# Reading an antibody interface with a phage head-tail connector protein

The starting design is an antibody Fv modelled against a mostly helical face of a phage gp6-like head-tail connector protein from Pseudomonadota. All three light-chain CDR loops meet the target, while the heavy chain reaches it mainly through CDR-H3.

Target sequence: MNLVTLEQAKEHLRVDGNDEDDLIQLKLDAAHEQAVQYLNRSVYDTQAEVDAAVDEDRPMVVNASVKTAILLTLGHLYANRETADIPDGARALLTPWRIHWGV

Starting design: VH: QVQLVQSGAEVKKPGASVKVSCKAFGYTFTDYWMHWVRQAPGQGLEWVGWINPDSGETNYAQKFQGRVTMTRDTSISTAYMELSRLRSDDTAVYYCARFDLFDHKADIWGQGTMVTVSS VL: DIQMTQSPSSVSASVGDRVTIACRASESDVNIINWYQQRPGKAPQLLIYATILLQSGVPSRFSGSGSGTDFTLTINSLQPEDFATYYCQQQTIRSATFGGGTKLEIK

Co-folded model of the target and the binder:
């Protein structure tokens, strides 16, 4: 599932050519996983995919805030290191869409 | 407390070079990138490039490739921008700005350095 | 390369007015937009980052919105200190592109 495409990721990173595609895809997958883990819910491209997710608790269709959070996280992972938490801005973008116990 | 302090105004002739300094205070210099942005009199903002003070890696806007060099001295928390082969349309205020890599934002700006190129 | 078209180039308004400034990116993919305020003779100051997030210390009358290629900065209930020039900026990790600016003047 690529809520942000490799092409979009490469445009954000300003990377030409294909030499780094596998590395960028790996970091994009990590950014996506970190966003979904923070949201505590599945995120899909389309309502049809959400509707097909019958055994999941409150799946959602991706929106601009989730995509921006993935891009911020990707840019951080690409330019820096693998060890940091998601960026504060990414957390702020995801928080309104987050679900968790006791809320 | 967090601030960037730039070197003073410069007057240069066409063909010369200028080197502007930007000293960081109140934060860990190597934790943030440094962007350089210029503004010609009465005009808008124009991005020049950035330097990562930790590694020394740089990236320049295409317009400035071959004429700009960005460097730093981590021992004195200072970034530098040198622009060579100056021409009259290089007359501008040059700003340094601290760039937060986490949130992709330039959150602290220097006061600006006026560079005037006149014959 | 990304081009940022900012409109209007200037606007006259009164204290208390609501002002909207538009910014358009030339490419239709994902864009992250920052907004800066620049008072005459001063360095720019960050207002909005990540398209919608308010920078610390910036009054809540400022807001950012938009996605794709079309973005706006809105100032609700304009104050005397808001008369300045405003710049949008498309921000990637490795580069930046500014819009042409919008000068907000007192009517």

Residues are numbered sequentially along each chain, not by an antibody scheme. Binder residues carry a VH or VL prefix, and the rest belong to the target. CDR-H3 lies along the helix bearing Leu72, Gly75, His76 and Ala79. CDR-L1 and CDR-L3 flank His12, with CDR-L3 also reaching Arg14 in the adjoining loop, and CDR-L2 covers Gly89, Ala92 and Leu93. All structures and binding effects described here are computed predictions, not measurements.

## The loops around His12

What happens when CDR-H3 takes the mutation VH H104F? The variant ranks lower than the start. VH His104 hydrogen-bonds to His12 and rests against Leu72 and Gly75, whereas with phenylalanine the model cannot place the antibody reliably. Phenylalanine keeps a flat ring but has no nitrogens for hydrogen bonding, which suggests that this site needs the polarity or smaller size of histidine.

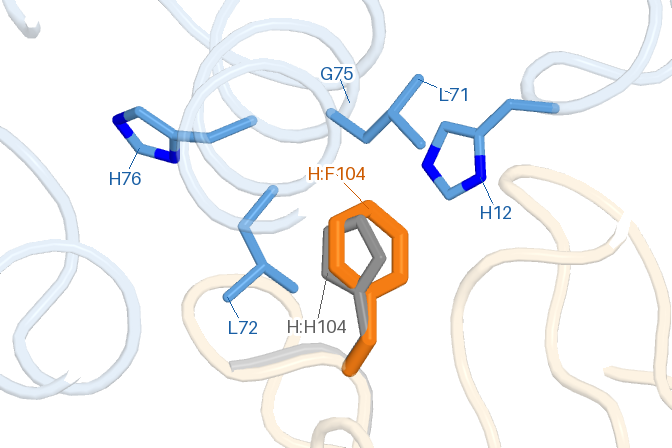
VH H104F is overlaid on the earlier pose near His12, Leu72 and Gly75, with the old side chain gray, the new one orange and target residues blue. Each close-up shows one of several predicted models, with close polar atoms joined by dashes; the description keeps to bonds found in a majority of the models.

How does VL I32R, in CDR-L1, compare with the start? It is predicted to destabilize the complex. VL Ile32 nestles among His12, Thr68 and Leu72, and the arginine variant has no dependable binding geometry. A long, charged side chain probably fits poorly on this largely nonpolar patch, where it would have to shed water without gaining an opposite charge.

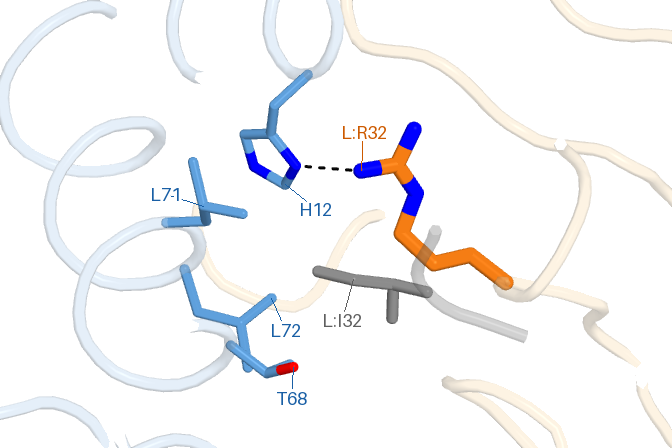
VL I32R is shown with His12, Thr68, Leu71 and Leu72.

What does a negative charge do in CDR-L3, through VL T92D? The ranking hardly moves, so the start remains the best design so far. Like threonine, aspartate touches His12 and Arg14, and it adds a salt bridge to Arg14. Elsewhere, VH Trp33 loses contact with Ala79. That loss, or the cost of taking water away from the charges, may offset the new attraction.

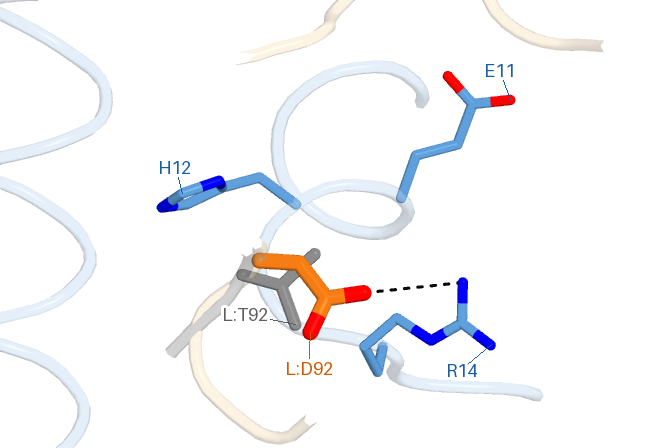
VL T92D appears beside Glu11, His12 and Arg14.

## CDR-L2 and the helix at Leu93

Does it matter if a CDR-L2 leucine becomes threonine, in VL L53T? It does: by the model, the variant is less likely to bind. VL Leu53 spreads across Gly89, Ala92 and Leu93, and with threonine no convincing arrangement of the complex emerges. The shorter, more polar side chain probably cannot cover the same hydrophobic surface.

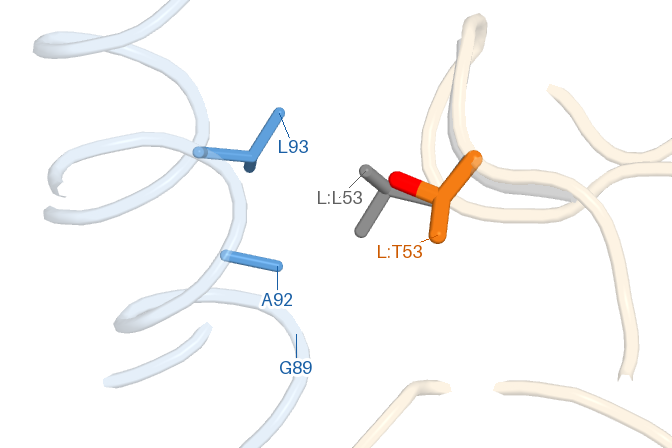
VL L53T is overlaid on the earlier pose next to Gly89, Ala92 and Leu93.

## CDR-L3 against Leu13 and Arg14

What comes of moving a side-chain branch, as VL I93L does? This variant ranks higher and becomes the best design so far. The isoleucine touches Leu13, Gly75 and Ala79. Leucine keeps Leu13 and Gly75, trades Ala79 for Tyr78, and forms a hydrogen bond between its backbone and that of His12. VL Asp29 also gains a hydrogen bond to Gln8. The two side chains are the same size, so shape is the likely cause: branching farther from the backbone may let the loop settle more closely.

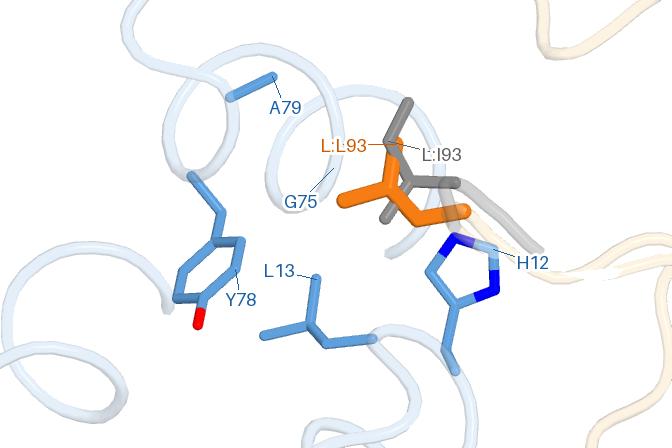
VL I93L is drawn among His12, Leu13, Gly75, Tyr78 and Ala79.

With VL Leu93 carried forward, how does VL S95N fare? It ranks about level and is not kept. Serine hydrogen-bonds to Arg14, while asparagine simply leans against it, and VL Leu93 picks up contact with Ala79. The serine's bond seems either to contribute little or to be balanced by the new packing.

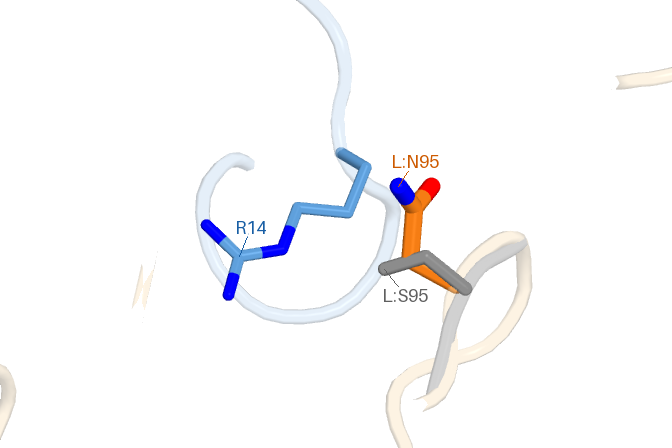
VL S95N is shown next to Arg14.

What does VL T92D do now that its neighbour is leucine? Predicted stability is again essentially unchanged, and threonine stays. Aspartate forms the salt bridge to Arg14 but gives up threonine's contact with His12, while VL Leu93 reaches Ala79. In both backgrounds, an attractive-looking charge pair brings no net gain.

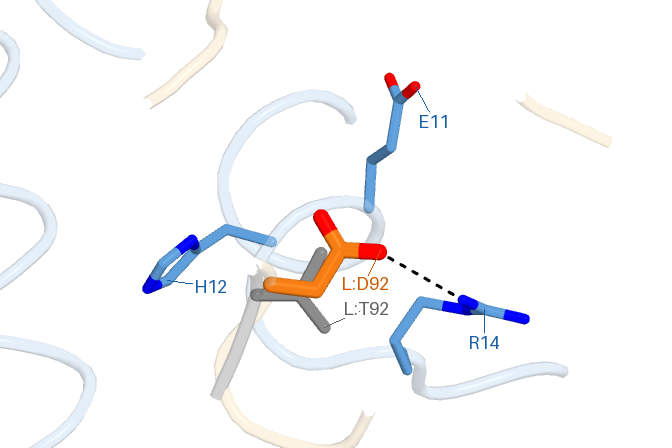
VL T92D is pictured with Glu11, His12 and Arg14.

## The surface around Gly89

How does the design respond to VH D103Y, in CDR-H3? It ranks far lower than the best design so far. VH Asp103 hydrogen-bonds to the backbone of Gly89, and with tyrosine the antibody's placement becomes uncertain. Gly89 lies near the beginning of a helix, where backbone NH groups often lack partners and welcome a small, negatively charged acceptor. A bulky, neutral tyrosine probably cannot fill that role.

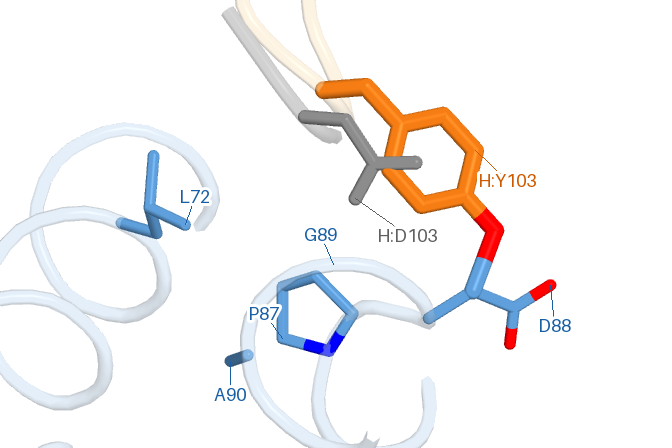
VH D103Y is shown with Leu72, Pro87, Asp88, Gly89 and Ala90.

And what of VL Y49G, a mutation in the framework? The model makes it less likely to bind. VL Tyr49 only grazes Gly89, and glycine makes no consistent contact with the target. So faint a contact hardly explains the result. The tyrosine ring may support the neighbouring loops, or glycine may make the backbone too flexible.

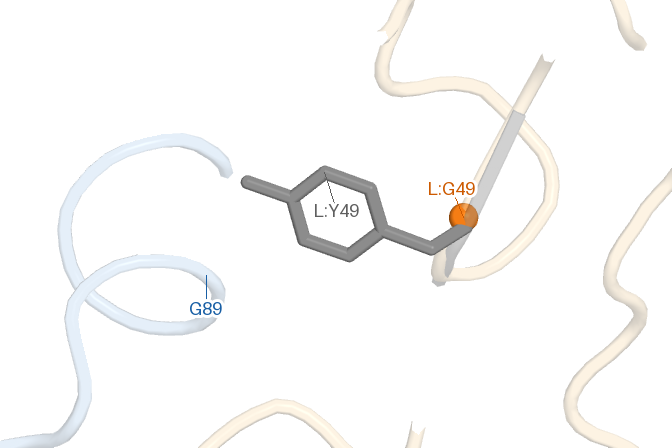
VL Y49G appears near Gly89.

## Along CDR-L3, from Tyr78 to Arg14

What follows when VL R94L replaces a charged side chain with a hydrophobic one? The mutation is predicted to destabilize the complex. VL Arg94 lies against both Leu13 and Arg14, while leucine retains only Arg14. Removing a positive charge near another might seem helpful, but arginine also offers a long surface for packing, and that reach may matter more here.

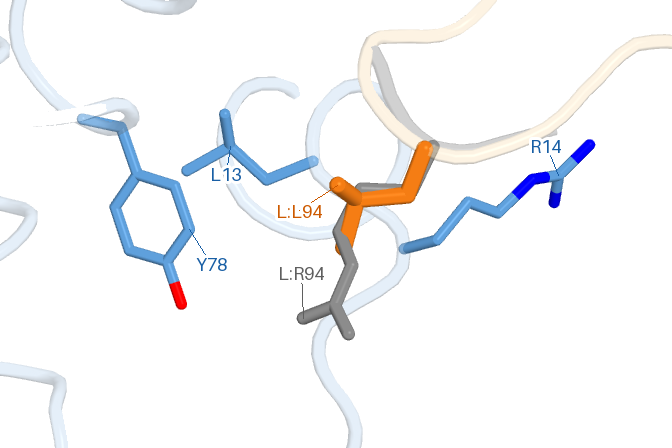
VL R94L is drawn with Leu13, Arg14 and Tyr78.

How does an aromatic ring fare next door, in VL L93F? It ranks lower, so leucine stays. Phenylalanine preserves the backbone hydrogen bond and leucine's contacts with Leu13, Gly75 and Tyr78, and it adds packing against His12 and Ala79. However, VH His104 loses touch with Gly75. The ring may crowd a space shared by both antibody chains, so that its own added contacts come at a neighbour's expense.

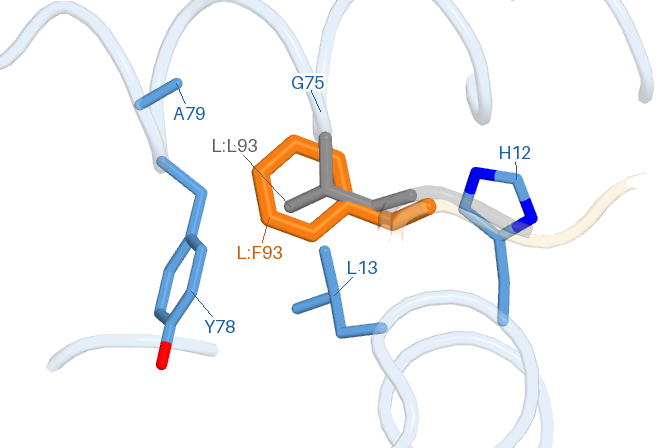
VL L93F is shown among His12, Leu13, Gly75, Tyr78 and Ala79.

What is the effect of trimming threonine to alanine with VL T92A? It is predicted to stabilize the complex, and it joins VL I93L in the best design so far. Alanine gives up the His12 contact but stays against Arg14, and VL Gln90 gains a hydrogen bond to that arginine. The smaller side chain plausibly leaves room for the two to meet.

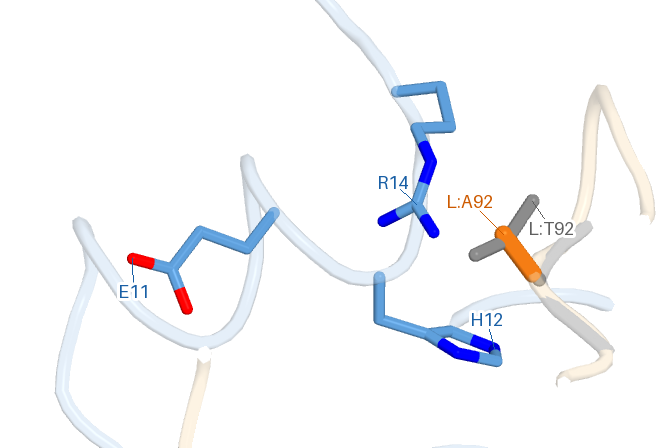
VL T92A appears alongside Glu11, His12 and Arg14.

## CDR-H3 beside His76

Where does VH F102E land, with an acid in place of an aromatic ring? It ranks higher and is carried forward. In the design it is made from, VH Phe102 touches only His76. Glutamate touches His76 and Pro87, though it also comes close to the negative charge of Asp88. These contacts do not fully explain the gain. A flexible, polar side chain may suit the surroundings of His76 well enough to outweigh the repulsion.

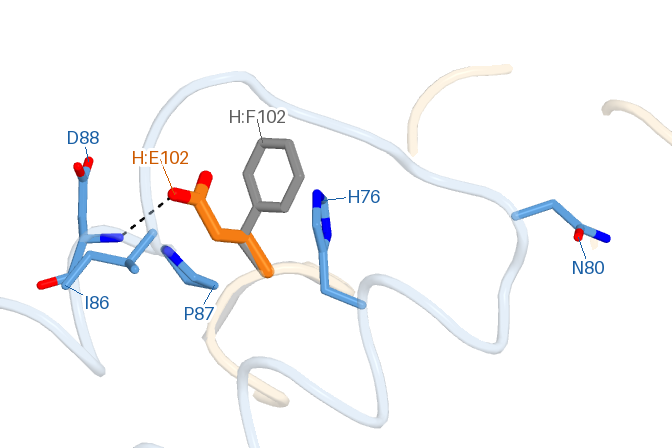
VH F102E is shown with His76, Asn80, Ile86, Pro87 and Asp88.

## The side chains facing Arg14

How does aspartate compare with alanine, in VL A92D? By the model, this variant is less likely to bind, and alanine is retained. Aspartate adds a His12 contact and the Arg14 salt bridge, but VL Gln90 loses its hydrogen bond to Arg14 and VL Arg94 parts from Leu13. Across the trials at this position, aspartate roughly equals threonine and alanine outranks both, which suggests that small size matters more than complementary charge.

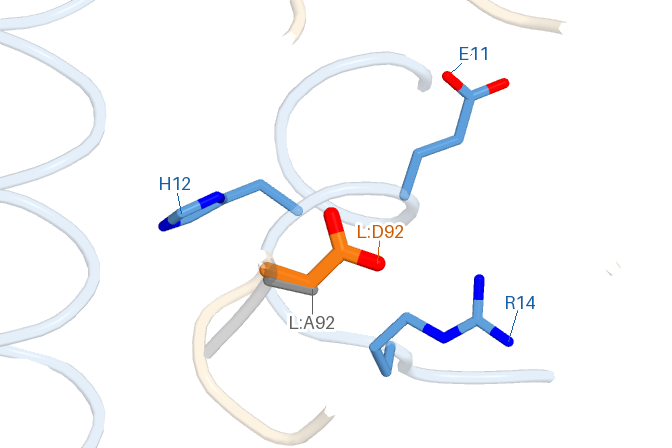
VL A92D is drawn beside Glu11, His12 and Arg14.

What does VL S95R do by adding a positive charge to CDR-L3? It leaves the ranking about where it was and is not adopted. Serine's hydrogen bond to Arg14 gives way to simple contact, just as it does with asparagine. This position appears to tolerate quite different polar side chains.

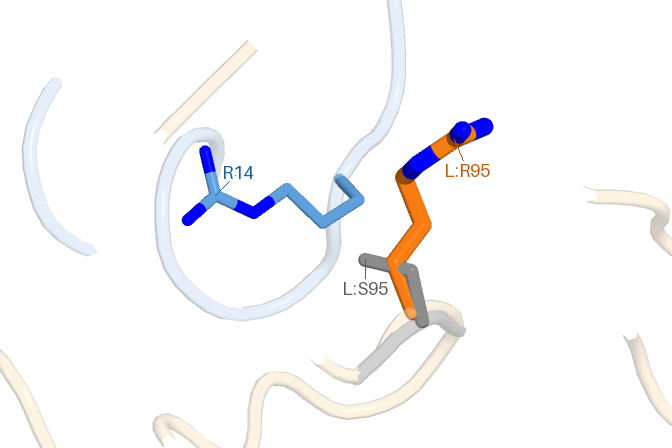
VL S95R is pictured next to Arg14.

## The interface as a whole

The best design overall combines VL I93L, VL T92A and VH F102E. It ranks far higher than the start, although its interface is predicted with only moderate confidence.

Final design: VH: QVQLVQSGAEVKKPGASVKVSCKAFGYTFTDYWMHWVRQAPGQGLEWVGWINPDSGETNYAQKFQGRVTMTRDTSISTAYMELSRLRSDDTAVYYCARFDLEDHKADIWGQGTMVTVSS VL: DIQMTQSPSSVSASVGDRVTIACRASESDVNIINWYQQRPGKAPQLLIYATILLQSGVPSRFSGSGSGTDFTLTINSLQPEDFATYYCQQQALRSATFGGGTKLEIK

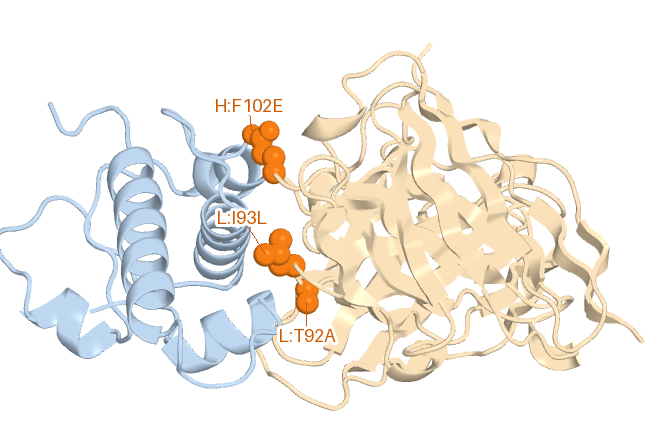
The final complex is shown with the target pale blue, the binder pale orange and the side chains that differ from the start as orange spheres.

The predictions favor a binder with specific polar partners in CDR-H3: VH Asp103 for the Gly89 backbone and VH His104 for His12. Beside them, VH Glu102 is preferred to phenylalanine. The helical surfaces call for medium-sized aliphatic side chains, with VL Ile32 against His12, Thr68 and Leu71, VL Leu53 against Ala92 and Leu93, and VL Leu93 among Leu13, Gly75 and Tyr78. Around Arg14, the model favors a small VL Ala92, a hydrogen bond from VL Gln90 and the long reach of VL Arg94, while VL Ser95 can give way to asparagine or arginine.

The same predictions argue against replacing the polar CDR-H3 partners with larger aromatic residues, putting a charged or short polar side chain on the hydrophobic patches, enlarging VL Leu93 to a ring, or stripping the side chain from framework VL Tyr49. They also favor leaving room beside Arg14 over replacing VL Ala92 with aspartate for the sake of a salt bridge.